# Stepwise mutation of a nanobody against a rhodanese-like domain

The starting design was a 113-residue nanobody (VHH), positioned against a patch of helices and loops on a rhodanese-like domain-containing protein from Bacillota. All structures and binding changes described here were predicted by computation, and none was observed experimentally.

Target sequence: MKELETIAFREIEKYKNDRNCIIIDLRSGEQFREGHVDGAWNIPYEYLEEARSMLPRQKLLLLYCERGGTAMLAGKELMEKGYRVKAAVGGFEH

Starting design: DVQLVESGGGLVQPGGSLRLSCAASESIFGMGSMAWYRQGPGEQRELVAVISTTGDTLYADSVKGRFTISRDNAKNMVYLLMSNLRPEDTAVYYCNRLSPTPWGQGTQVTVSS

Predicted starting complex, target first:
């Protein structure tokens, strides 16, 4: 069984210009407006399943949230559906 | 409350084109990613296209290559250029952000010969 790969939140910014990566901010739109990682897509967790089929399977999805818990949950769900994903340890408010 | 008003729908023949517009009551830059949804007769609302604050886009497979989402942050407008339209594109189209927000009335697109 595959294990969900992780990445330290502060390492995510090094991928902001990587065309093979998509950084996904799972927080609310309100939190995103207050500050976010440059280049991130805001896809709040409650809308993730709705948007999932649009996400490219060939790119690495780097997920973050406020503290890391939601990113781990979302990461497991996406990995089970065949996506390439890493979940951030920690989060934006750290 | 943010208000989103859709317009530009109409009746069009198969193979035709339409450009939908979405006007926001406040800055769309601060709203994050913007999206178009559609709801066909008897169907659930589905996500059609997403555009990030930096202009990166994602599309549903059913519309890829035919639809183009764009945004004009200075004018607080989001657009959906639809080309090579087919009867199965018939739906009410809604603009929204991916965060909770009220839905607008939408704009009807009807593709019929």
């Amino acid at each position: 069984m595959k294990e969900l790969e992780t990445i330290a939140f502060r390492e995510i910014e090094k991928y902001k210009n990587d065309r093979n990566c998509i950084i996904i901010d799972l927080r609310s739109g309100e939190q995103f407006r207050e500050g976010h990682v440059d280049g991130a897509w805001n896809i709040p967790y409650e809308y993730l399943e709705e948007a999932r089929s649009m996400l490219p399977r060939q790119k690495l999805l780097l997920l973050y949230c406020e503290r890391g818990g939601t990113a781990m949950l979302a990461g497991k769900e996406l990995m089970e559906k065949g996506y390439r994903v890493k979940a951030a340890v920690g989060g934006f408010e750290h | 409350d943010v208000q989103l008003v859709e317009s530009g729908g109409g009746l069009v023949q198969p193979g035709g084109s339409l450009r939908l517009s979405c006007a926001a009551s406040e800055s769309i830059f601060g709203m994050g990613s913007m999206a178009w949804y559609r709801q066909g007769p008897g169907e659930q609302r589905e996500l059609v296209a997403v555009i990030s604050t930096t202009g990166d886009t994602l599309y549903a497979d059913s519309v890829k290559g035919r639809f183009t989402i764009s945004r004009d942050n200075a004018k607080n407008m989001v657009y959906l250029l639809m080309s090579n339209l087919r009867p199965e594109d018939t739906a009410v189209y809604y603009c929204n952000r991916l965060s909770p927000t009220p839905w607008g009335q939408g704009t009807q697109v009807t593709v019929s010969s």

Residues are numbered sequentially along each chain, without an antibody numbering scheme. The binder's CDR2 residues V50, S52, D56 and L58 gathered around target W41, with V50 and L58 also reaching target M54. Framework residue L47 lay against the target's helical E50, A51 and M54. In CDR3, L98 met target I43, P100 met target Y47, and R97 sat close to the like charge of target R33. Each step mutated the best design so far, called the template.

## 1. T53I

Binder T53, in CDR2, only grazed target F32. Versus the template, T53I was predicted to bind about equally well, and it was not retained. The isoleucine found no stable contact, so its added hydrophobic surface probably went unused. Elsewhere, the backbone of binder S99 gained a hydrogen bond to target Y47.

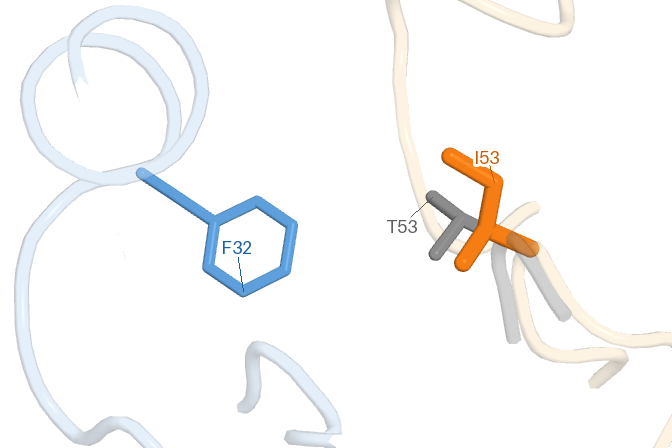
T53I near target F32, with the old side chain in gray, the new one in orange and the target in blue. The close-ups each come from a single predicted structure, whose polar contacts are dashed; the description keeps to bonds found in a majority of the models.

## 2. V50I

Binder V50, in CDR2, rested against target W41 and M54. In the modelled complex, V50I was an affinity-enhancing mutation, and it entered the template. I50 touched target M54, while binder S33 gained a hydrogen bond to the backbone of target N42. Binder L98 reached target P44 and Y47, and binder P100 drew away from Y47. The benefit may have come from this wider resettling of the interface.

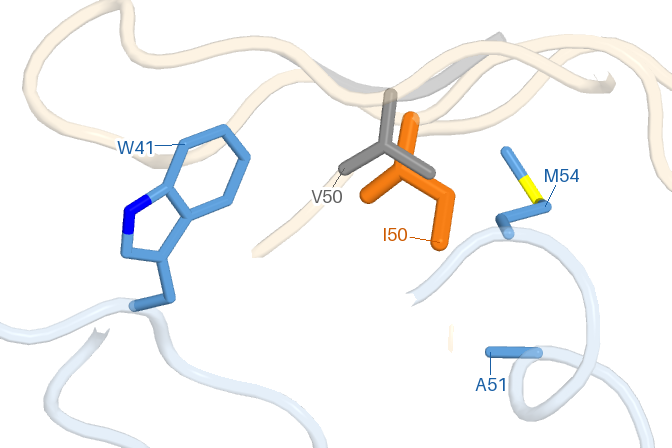
V50I with target W41, A51 and M54.

## 3. I50V and P100D

Binder I50 contacted target M54, and P100 in CDR3 lightly brushed target Y47. With I50V and P100D, the interaction was predicted to be strongly disfavored, and the template stood. The variant could not be placed reliably on the target. Restoring valine presumably surrendered the previous gain, and exchanging a rigid proline for a charged residue may also have disturbed CDR3.

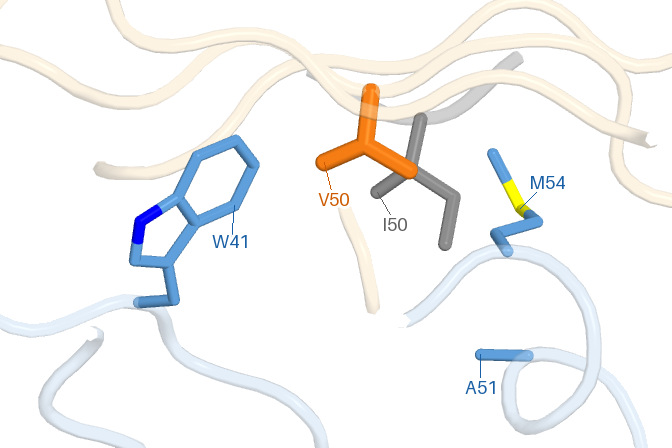
I50V with target W41, A51 and M54.

## 4. S99L

Binder S99, in CDR3, hydrogen-bonded through its backbone to target Y47. With S99L, the binder was predicted to hold the target far more loosely, so serine stayed. No dependable bound arrangement emerged. Leucine offers the same backbone groups, which suggests that its bulk or its effect on loop shape was responsible.

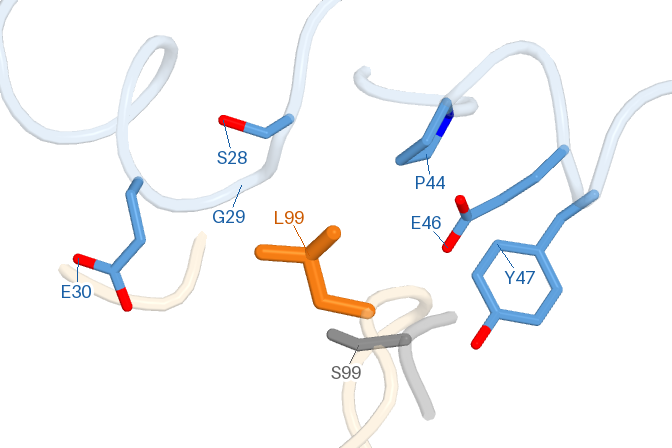
S99L among target residues including P44, E46 and Y47.

## 5. Y59F and L98D

Binder Y59, in CDR2, scarcely reached target M54, whereas L98 in CDR3 lay against target P44 and Y47. When Y59F and L98D were applied, modelled binding weakened greatly, and neither was kept. The binding geometry became uncertain. Pressing a carboxylate against nonpolar rings would probably be costly, although this step did not separate the two mutations.

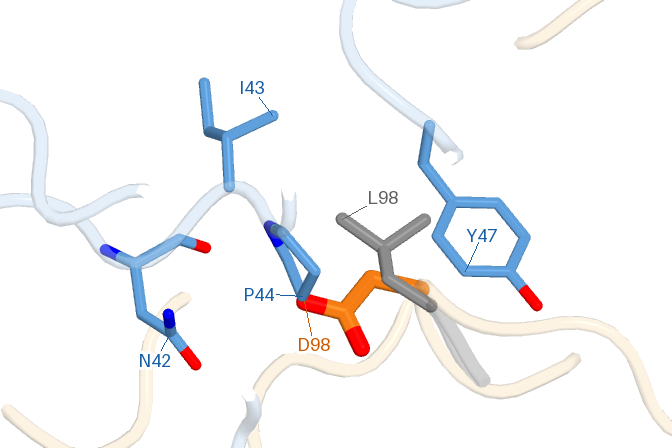
L98D, with the variant overlaid on the earlier design's pose, beside target N42, I43, P44 and Y47.

## 6. S33T and L98F

Binder S33, in CDR1, hydrogen-bonded to the backbone of target N42, and binder L98 contacted target P44 and Y47. Following S33T and L98F, the target was predicted to be bound better than by the template, and both were carried forward.

T33 preserved the hydrogen bond and added contact with target W41, consistent with keeping a hydroxyl while gaining a methyl group. F98 spanned target I43, P44 and Y47, a largely nonpolar surface suited to an aromatic ring. Binder L47 lost contact with target E50. Either mutation, or both, could have supplied the gain.

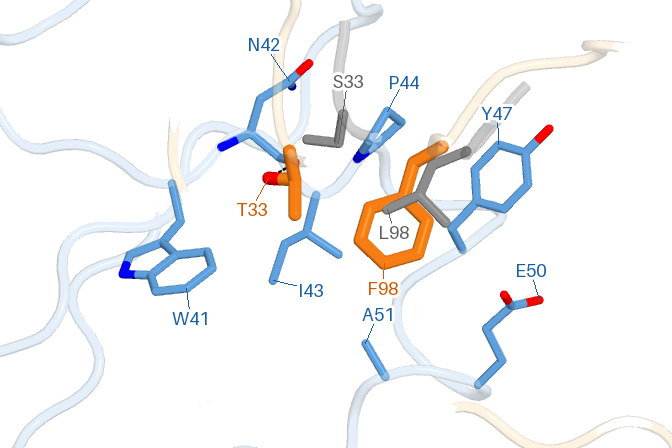
L98F and S33T with target residues including W41, N42, I43, P44 and Y47.

## 7. T33S and D56N

Binder T33 engaged target W41 and the N42 backbone, and D56 in CDR2 also leaned on W41. Versus the template, T33S with D56N was predicted to bind worse, and the pair was dropped. N56 still met target W41, but S33 only skimmed W41 and N42. That loosening points to the loss of threonine, though removing the charge at position 56 may have contributed.

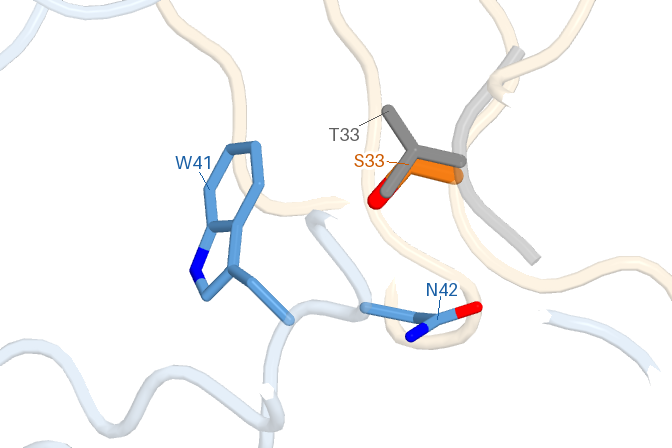
T33S beside target W41 and N42.

## 8. I50A

In this template, binder I50 touched both target W41 and M54. For the modelled complex, I50A was roughly affinity-neutral, and isoleucine remained. A50 kept only the W41 contact, while binder L58 picked up target M54, perhaps compensating. Since alanine matched isoleucine here and valine had trailed it in an earlier background, size alone did not explain this position.

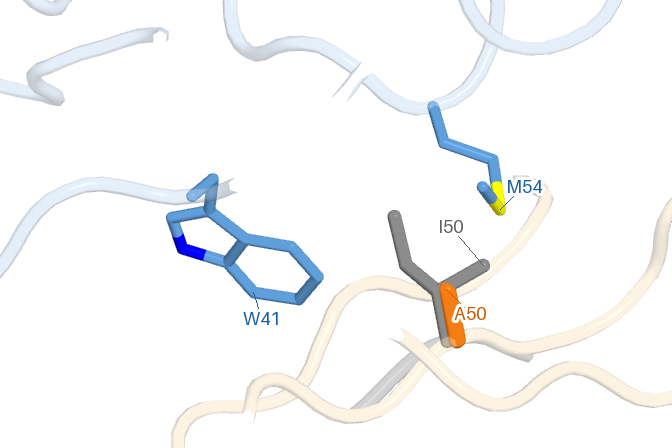
I50A beside target W41 and M54.

## 9. L58I

Binder L58, in CDR2, sat against target I22 and W41. Under L58I, the interaction was predicted to be disfavored, and leucine was retained. I58 kept target W41 but exchanged I22 for M54. The two side chains are alike in size and hydrophobicity, so branching closer to the backbone may have fitted less well.

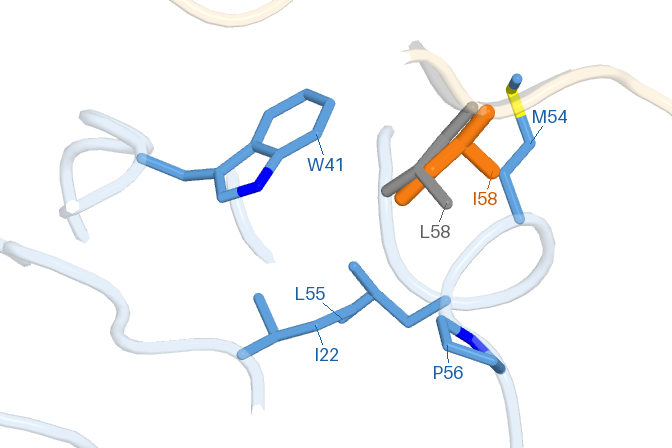
L58I with target I22, W41, M54, L55 and P56.

## 10. I51F and T53V

In the binder's CDR2, I51 and T53 made only marginal contact with target W41 and F32, respectively. With I51F and T53V, the binder was predicted to hold the target more loosely, leaving the template unchanged.

V53 settled against target F32, but F51 had no lasting target contact. Binder M31, T54 and L58 gained contacts with target R33, G39 and M54, respectively, while binder T33 lost its packing against target W41. The larger F51 may have shifted the loops at the expense of that central contact, but neither mutation was tested alone.

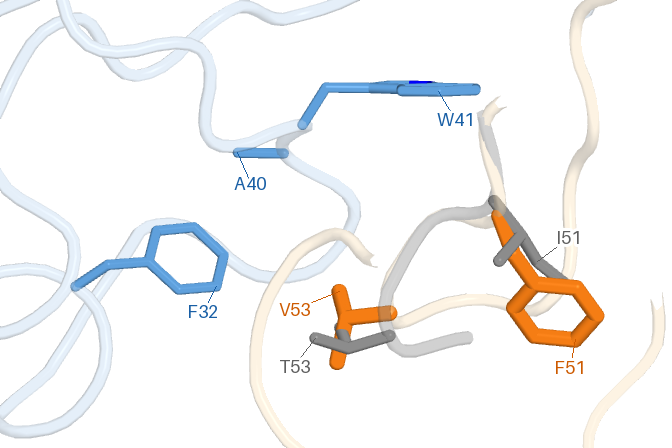
T53V and I51F with target F32, A40 and W41.

## 11. T57L

Binder T57, in CDR2, lay at the edge of contact with target W41. When T57L was applied, computed binding weakened, and the mutation was discarded. L57 engaged W41 no more than threonine had, so the contacts did not explain the loss.

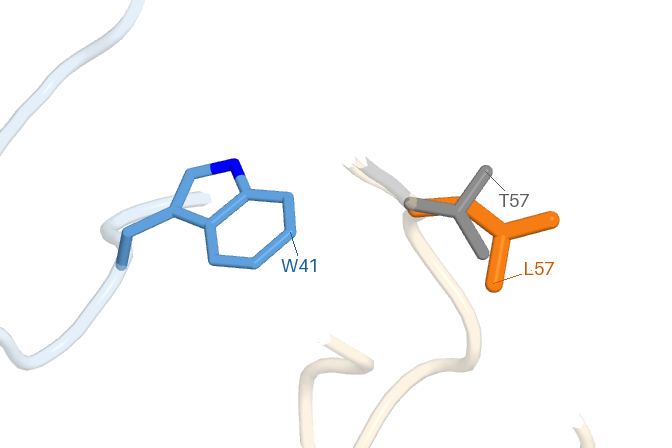
T57L near target W41.

## 12. T57S

Binder T57, still only grazing target W41, was next changed to serine. Following T57S, the target was predicted to be bound better, and this variant became the template. Contact with W41 remained marginal. The benefit was probably indirect, with a small polar residue perhaps letting CDR2 settle more comfortably.

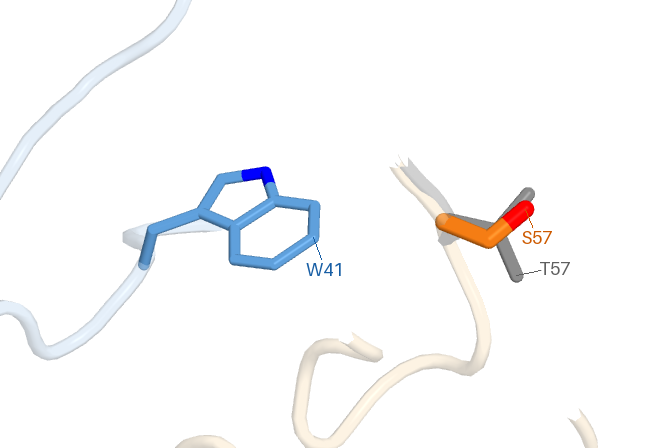
T57S near target W41.

## 13. Y59F

Binder Y59 made only glancing contact with target M54. Versus the template, Y59F was predicted to bind about equally well, and tyrosine stayed. F59 was just as peripheral, suggesting that the hydroxyl mattered little. Although the template had changed since step 5, this implicated L98D in that step's large loss.

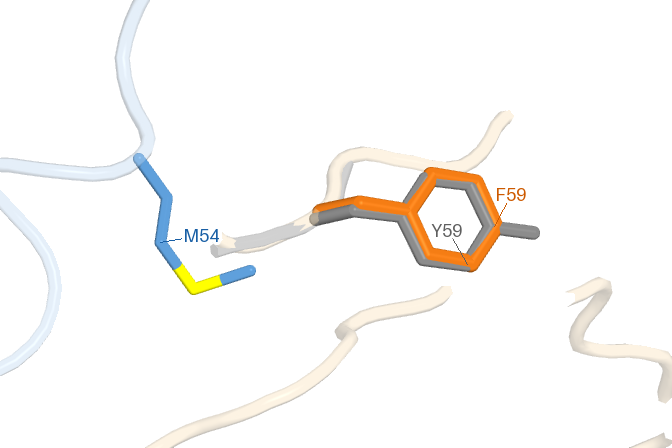
Y59F near target M54.

## 14. S57I

Binder S57 hardly touched target W41. In the modelled complex, S57I was a strongly affinity-reducing mutation, and serine was kept. I57 also made little contact with W41. Together with steps 11 and 12, this suggested that bulk or hydrophobicity here carried a cost that the target contacts did not reveal.

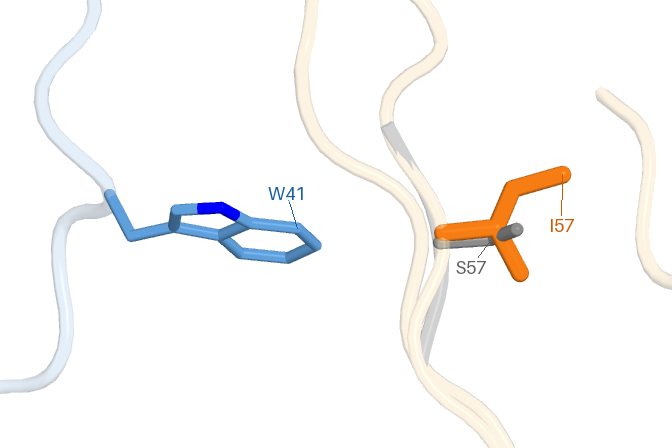
S57I near target W41.

## 15. S57F and L58T

Binder S57 skimmed target W41, while its neighbor L58 rested on target W41 and P56. Under S57F and L58T, the interaction was predicted to be strongly disfavored, and neither was adopted.

F57 remained peripheral. T58 touched target W41 and M54 and hydrogen-bonded to the M54 backbone, but binder T33 and I50 both lost their packing against W41. Bulk at position 57 and branching near the backbone at position 58 had each accompanied earlier losses, so both may have contributed.

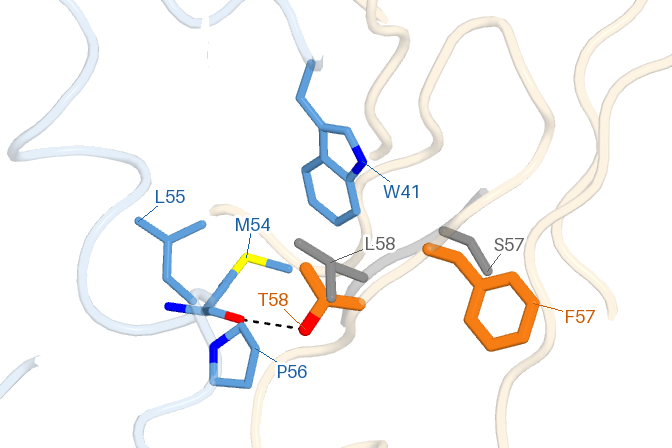
L58T and S57F with target W41, M54, L55 and P56.

## 16. L58Y

Binder L58, in contact with target W41 and P56, was replaced by tyrosine. With L58Y, the binder was predicted to hold the target much as the template did, so leucine remained. Y58 spread across target I22, W41, M54 and P56. The cost of accommodating a larger, more polar side chain may have offset this broader coverage.

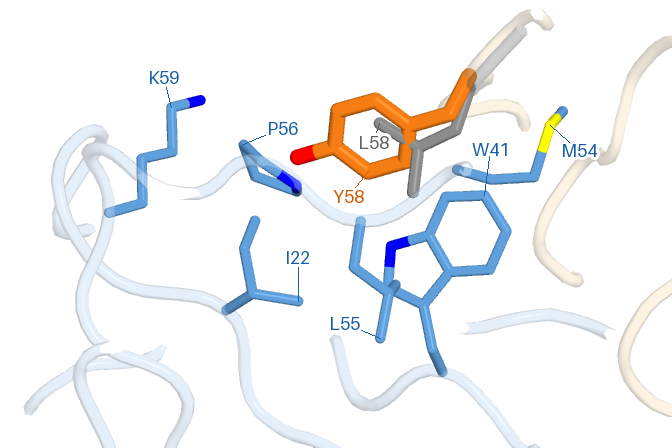
L58Y with target residues including I22, W41, M54 and P56.

## The final design

The best design came from step 12 and carried S33T, V50I, T57S and L98F. It was predicted to bind far better than the starting design, and its interface was modelled with confidence.

Final design: DVQLVESGGGLVQPGGSLRLSCAASESIFGMGTMAWYRQGPGEQRELVAIISTTGDSLYADSVKGRFTISRDNAKNMVYLLMSNLRPEDTAVYYCNRFSPTPWGQGTQVTVSS

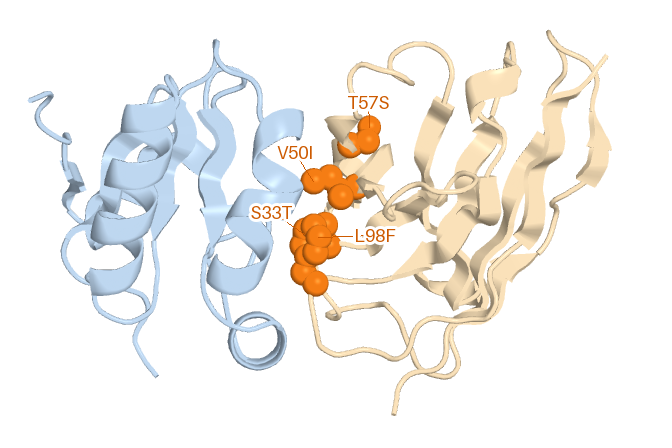
The whole final complex, with the target in pale blue, the binder in pale orange and the side chains that differ from the start as orange spheres.

## What the predictions favor against this target

Target W41 was the center of the final interface, surrounded by binder T33, I50, S52, D56 and L58. Binder F98 covered target I43, P44 and Y47, and the S99 backbone hydrogen-bonded to Y47. The binder's framework also took part, with Y37 hydrogen-bonding to target E50 and L47 lying against target A51 and M54.

The predictions favored threonine at binder position 33, offering both a hydrogen bond and nonpolar contact, together with an aromatic ring at 98. They also favored a small serine at 57, despite its minimal target contact. Position 50 accepted isoleucine or alanine, and position 58 accepted leucine or tyrosine.

They disfavored large hydrophobic residues at 57, leucine at 99 and isoleucine at 58. Aspartate at 98 or 100 also appeared unsuitable, although each was tested only alongside another mutation. Extra contacts alone did not ensure better predicted binding, and the favored designs preserved the packing around target W41 and a nonpolar face toward target P44 and Y47.